Researcher: The target is a carbohydrate-binding domain-containing protein from an Acidobacteriota bacterium.

Target sequence: MPENAIFSHRTSETRETLFDPFNELWGKCGTAAIDRYWDGRSALSKKGHHWMNLTSVRSIWNEQTVFFYFESWFDSLNVNPEWSREAATEGLWNKDVVDVFLKPGTAPNYFEIEVSPLGQWANMRIVEPRVEVDLEWNSDLELETLLSKQESIWRVFLGLSYESIGEGPPEVGKSWRVNLYRIAGKKPHREYLSWSPTFTGQPDFHVPSCFGHLIFI

Starting minibinder: MDEEEIEEESDEEFDDMIEKFSEAKDSKDNNDENYKKIIKKFKRRFISIFRGGNMSSKERKKAERALQVIIILRKSNKNQRKYKKFKESGKIKD

Modeller: All structures and effects on binding here are a model's predictions, presumably reasonable guesses, but not measurements.

Researcher: What does the first round, K25R/K75E/N79M/K82E, do?

Modeller: It ranks better and becomes the template for further mutations. Binder Met79 trades a hydrogen bond to target Thr31 for broad contact with target Ile6, Phe7 and Gly30 through Ala32. K75E removes a positive charge beside target Arg58, while binder Arg25 keeps the salt bridge to target Asp35. Added burial and less repulsion plausibly help, though no mutation is isolated.

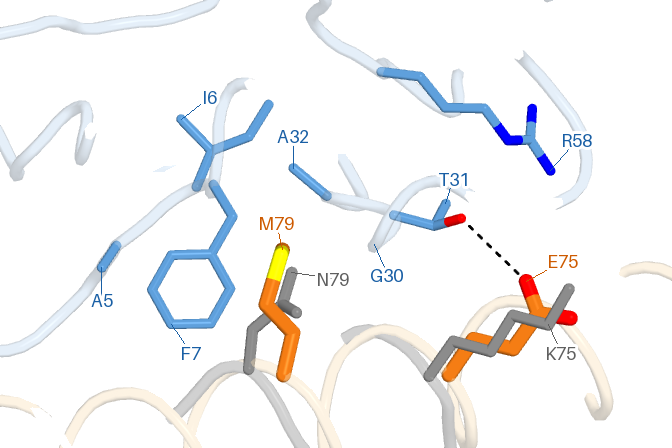
N79M and K75E near target Phe7, Thr31 and Arg58, with old side chains gray, new ones orange and target residues blue. In every panel, a dashed line is a polar contact in that particular model; the text goes by what most predictions agree on, which may be fewer bonds.

Researcher: And adding E13L/D15F/K43I/S76Y?

Modeller: This is predicted to be advantageous, so the template takes all four. Where binder Ser76 only grazed target Thr31, Ala32 and Ala33, tyrosine covers them and hydrogen-bonds to target Trp195, probably filling unused space. Binder Phe15 gives up a hydrogen bond to target Trp51 and rests against target Ser45 and Lys46. The other two make no lasting contact. In this template, binder Glu75 bonds with target Thr31 and Arg58.

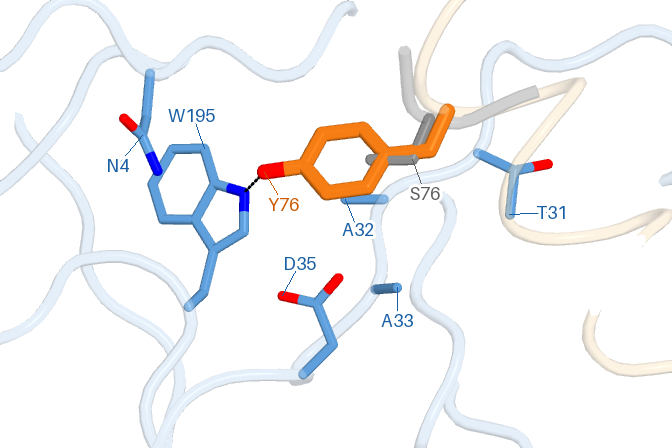
S76Y beside target Thr31, Ala32, Ala33 and Trp195.

Researcher: How does A66D/Q68M/E75D/I92F fare?

Modeller: It ranks worse, and the template stays. Binder Asp66 loses alanine's contact with target Trp51, Met68 loosens from target Trp73, and the shorter Asp75 no longer bridges to target Arg58. These losses may outweigh binder Phe92's closer fit against target His213 and Ile215.

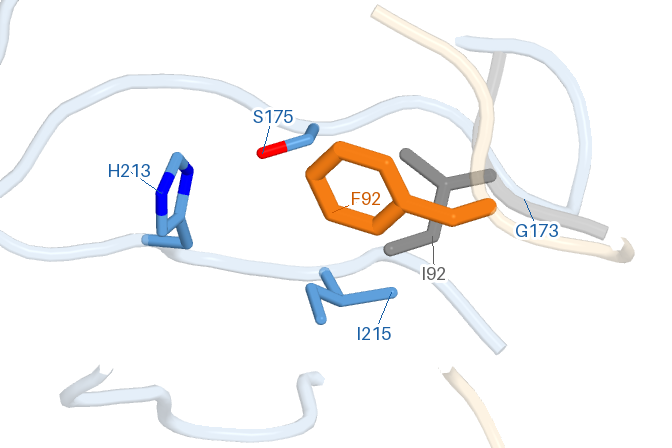
I92F near target Ser175, His213 and Ile215.

Researcher: What about I72Q/E75N/Y76V/Y83T?

Modeller: It is predicted to be tolerated, without displacing the template. Binder Asn75 loses the salt bridge to target Arg58, but Gln72 hydrogen-bonds there, perhaps compensating. Binder Val76 still covers target Thr31 through Ala33 without the Trp195 bond, and binder Thr83 retains target Ala5 and Phe7 while losing Ile215.

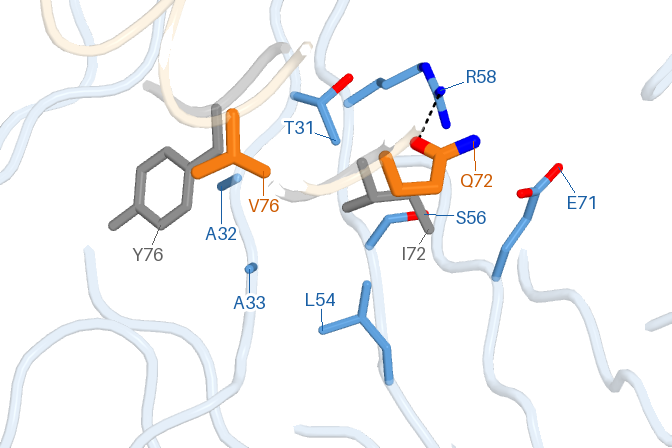
Y76V and I72Q with target Thr31, Ala33, Leu54 and Arg58.

Researcher: And E7K/I18L/Y76N/E82R?

Modeller: That ranks far worse. Binder Asn76 makes backbone contacts along target Thr31 through Ala33, but loses the Trp195 bond, and binder Glu75 loses its partners. Valine also lacked that bond, so I suspect this patch prefers a nonpolar cover. Binder Leu18 and Arg82 keep their predecessors' contacts, and Lys7 has none.

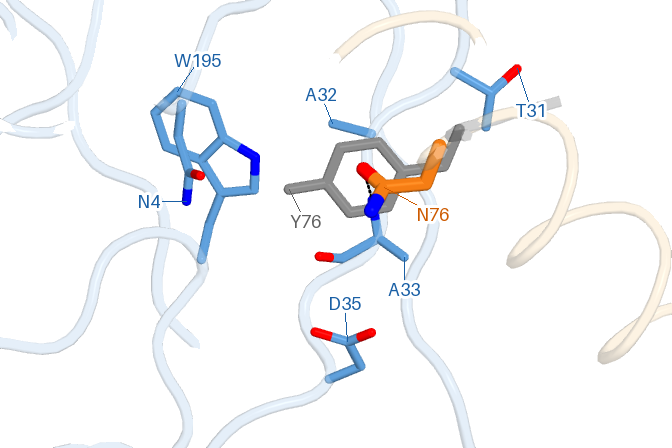
Y76N beside target Thr31, Ala32, Ala33 and Trp195.

Researcher: What happens with R25K/R65E/M79L/E82Y?

Modeller: It is predicted to be severely damaging, and the binder cannot be placed reliably. In the template, binder Arg65 lies against target Trp51, Met52 and Trp73. Arginine suits aromatic faces better than glutamate does, making R65E a suspect, although branched Leu79 might also fit less well than methionine.

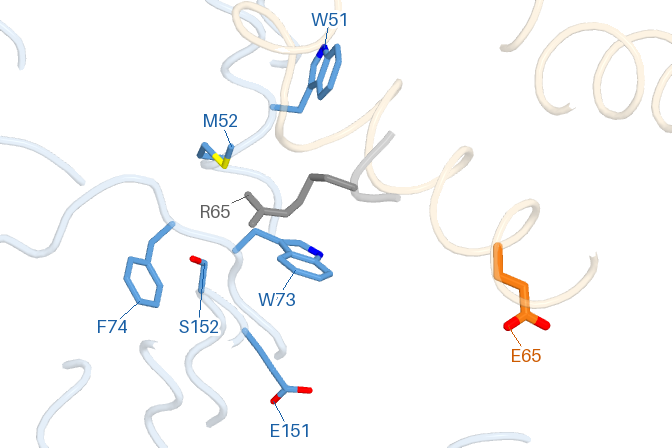
R65E, overlaid on the earlier pose, near target Trp51, Met52 and Trp73.

Researcher: And R25M/L73A/Y76F/Y83G?

Modeller: This also ranks far worse, with no trustworthy placement. Methionine cannot form binder Arg25's salt bridge, and phenylalanine lacks Tyr76's hydroxyl. Alanine and glycine strip away side chains that met target Leu44 and the Phe7 patch, and glycine may weaken the helix. Any of these could contribute.

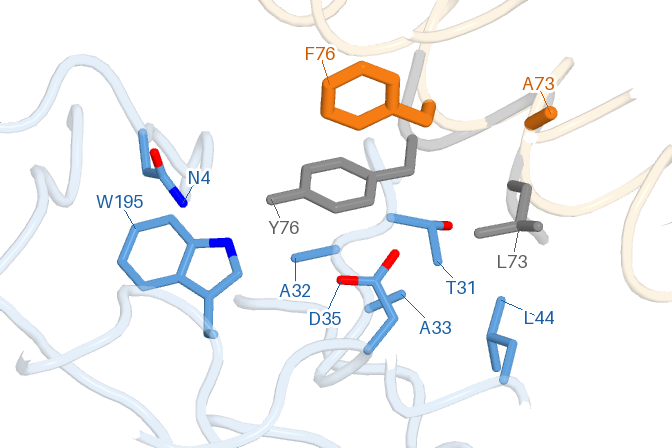
Y76F and L73A, overlaid on the earlier pose, near target Ala33, Leu44 and Trp195.

Researcher: How about R25W/I72L/E82S/F86N?

Modeller: Heavy damage is predicted, and the binding position is again uncertain. The binder gives up the charge facing target Asp35, and polar asparagine replaces the ring that covered target Phe7, Ile215 and Ile217. Both seem likelier causes than the conservative I72L, but they cannot be separated.

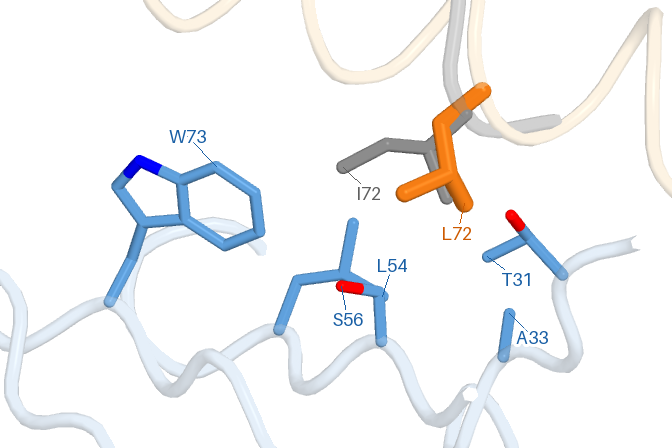
I72L near target Leu54, Ser56 and Trp73.

Researcher: What comes of K61N/Q80E/E82L/D94N?

Modeller: It ranks far worse. Binder Asn94 loses a backbone hydrogen bond to target Lys174, Leu82 eases off target Phe7, and binder positions 61 and 80 lose faint contacts. Such small changes do not explain so large a drop.

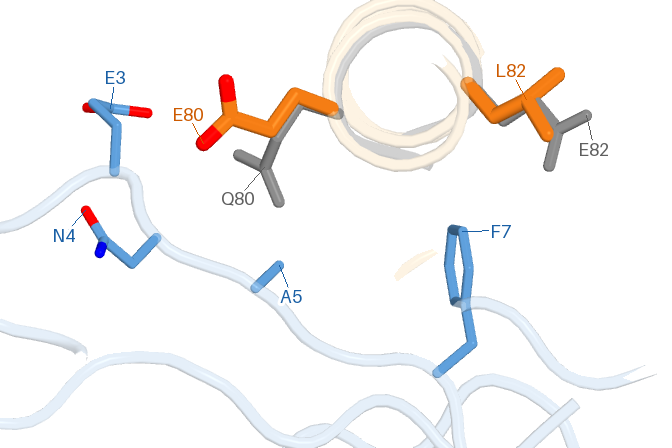
Q80E and E82L near target Glu3, Asn4, Ala5 and Phe7.

Researcher: And K62R/V69K/E82N/F86Y?

Modeller: The set is predicted to be damaging. Binder Val69 touched target Leu54; lysine extends to target Trp51, Met52 and Trp73, but brings a charge into hydrophobic surroundings, which may be costly. Binder Arg62 leaves target Trp51 and Asn82 loosens from target Phe7, while binder Tyr86 preserves phenylalanine's contacts.

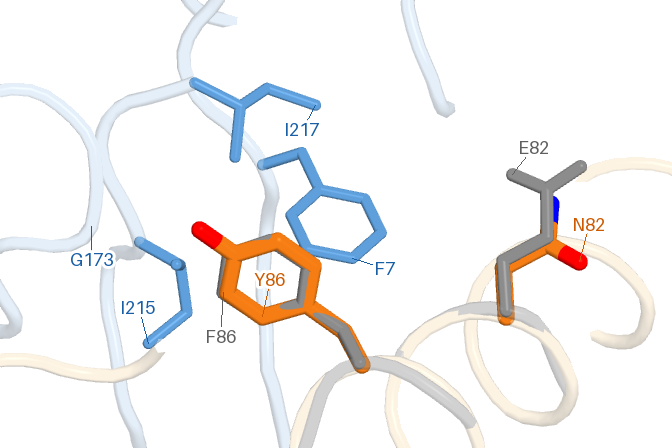
F86Y and E82N beside target Phe7, Ile215 and Ile217.

Researcher: What about D11E/V69E/E82A/K91E?

Modeller: It ranks far worse. Binder Glu69 hydrogen-bonds to target Ser45, yet sits against target Met52 and Leu54, and binder Glu75 loses its bonds. The other mutated positions keep similar contacts. With both charges faring poorly, I infer that binder position 69 prefers a nonpolar residue.

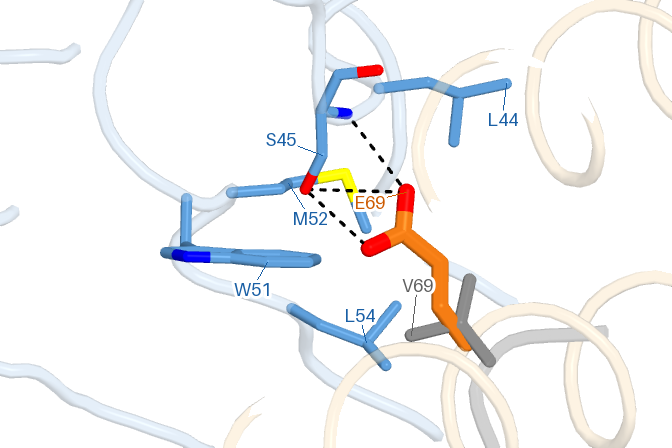
V69E among target Ser45, Trp51, Met52 and Leu54.

Researcher: How does D11V/F15H/A66V/D94A compare?

Modeller: It ranks about level, so the template stands. Binder His15 keeps a ring against target Ser45 and Lys46 and adds Trp51, which binder Val66 only brushes. Binder Ala94 retains the hydrogen bond to target Lys174, as a backbone bond needs no particular side chain.

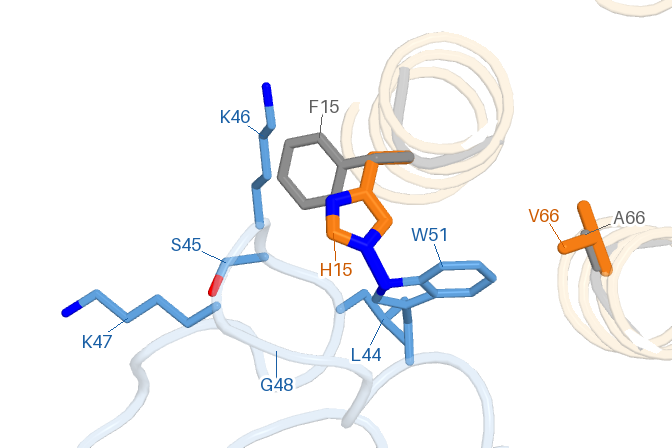
F15H and A66V near target Ser45, Lys46 and Trp51.

Researcher: And D11Q/Y76V/E82R/I92M?

Modeller: These are predicted to be tolerated, though not adopted. Binder Val76 again covers target Thr31 through Ala33. Binder Gln11 gains target Trp51, and Met92 settles against target His213 and Ile215, possibly offsetting the lost bonds of Tyr76 and Glu75. E82R appears harmless here, so it probably does not explain the fifth round alone.

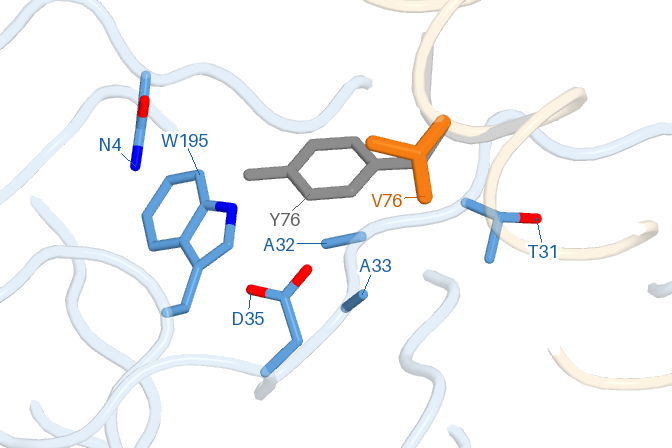
Y76V beside target Thr31, Ala32, Ala33 and Trp195.

Researcher: What does I6T/I18L/N77Q/Q80L do?

Modeller: It ranks worse. Binder Leu18 keeps target Leu44 but loses Trp51, and binder Glu75's salt bridge disappears; the other mutated positions scarcely engage the target. Both rounds containing I18L decline, hinting that isoleucine's shape matters, though leucine kept both contacts last time.

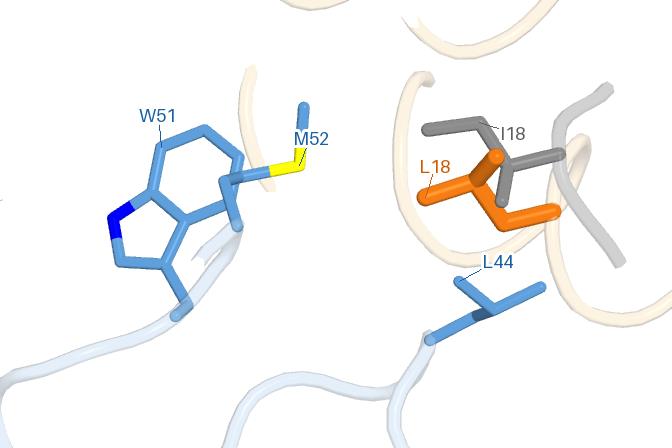
I18L near target Leu44, Trp51 and Met52.

Researcher: And R25Y/E75D/Q80A/I92E?

Modeller: The prediction is strongly damaging. Binder Tyr25 exchanges the salt bridge to target Asp35 for contact with target Pro2, and binder Asp75 again falls short of target Arg58. Binder Glu92 hydrogen-bonds to target Ser175 but puts a charge against Ile215. Losing both salt bridges may be the main cost.

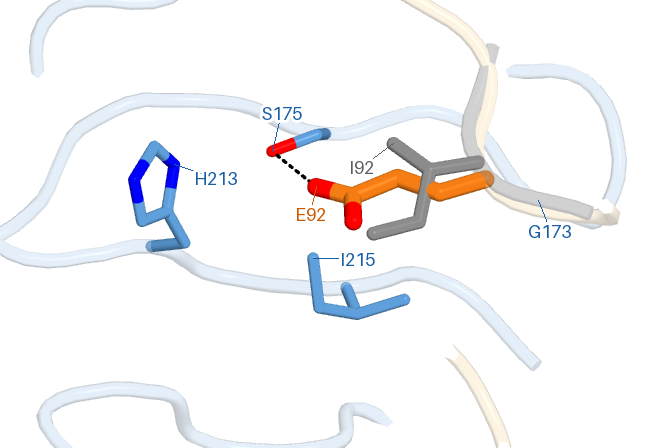
I92E near target Ser175, His213 and Ile215.

Researcher: What about E7F/D11S/K62E/F86L?

Modeller: It ranks about the same and is not carried forward. Binder Glu62 touches target Trp51 as lysine did, suggesting its charge matters little. Binder Leu86 keeps target Phe7 but loses Ile215 and Ile217, with binder Ile92 now meeting Ile215. Binder positions 7 and 11 stay peripheral.

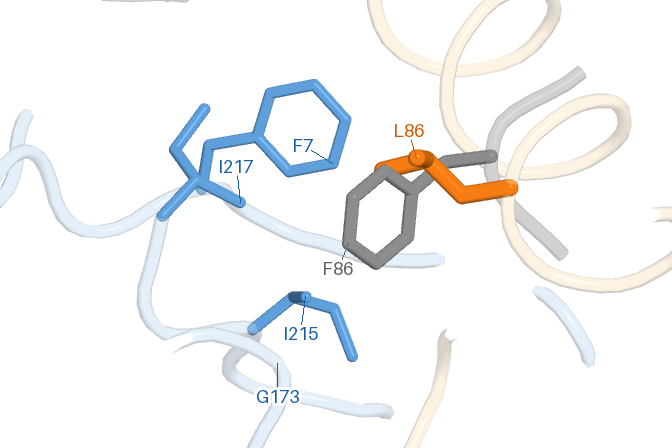
F86L beside target Phe7, Ile215 and Ile217.

Researcher: Which design comes out on top?

Modeller: The second round's template, carrying E13L/D15F/K25R/K43I/K75E/S76Y/N79M/K82E. It ranks far better than the start, with a confidently predicted interface.

Final sequence: MDEEEIEEESDELFFDMIEKFSEARDSKDNNDENYKKIIKKFIRRFISIFRGGNMSSKERKKAERALQVIIILREYNKMQREYKKFKESGKIKD

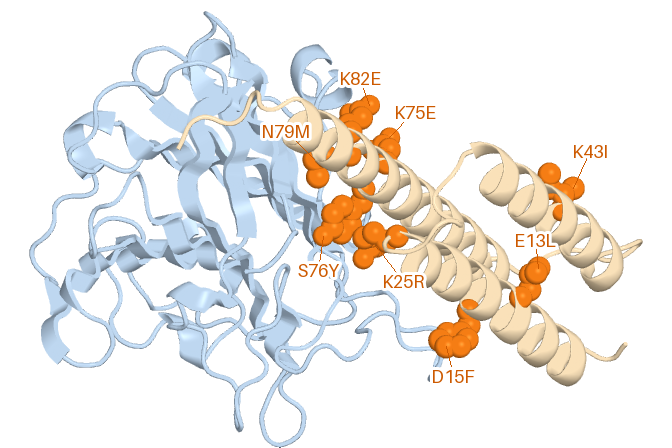
The final complex, with the target pale blue, the binder pale orange and mutated side chains as orange spheres.

Researcher: So what does this target want?

Modeller: The predictions favor nonpolar coverage, mostly from the binder's third helix, though grouped mutations leave individual contributions uncertain. Binder Met79, Tyr83 and Phe86 cover the area around target Phe7 and Ile215, with threonine tolerated at 83 and leucine at 86. Binder position 76 suits tyrosine or valine over target Thr31 through Ala33. Binder Ile18, Arg65, Ala66, Val69, Ile72 and Leu73 cover the region of target Leu44, Trp51 and Leu54.

They also favor a positive residue at binder position 25, facing target Asp35, and glutamate at 75, facing target Arg58, although that second bridge is sometimes dispensable. They disfavor charges at binder positions 66 and 69, glutamate at 65, aspartate at 75, asparagine at 76 or 86, and stripping side chains from 73 and 83. New hydrogen bonds do not appear to repay putting polar groups on the hydrophobic patches.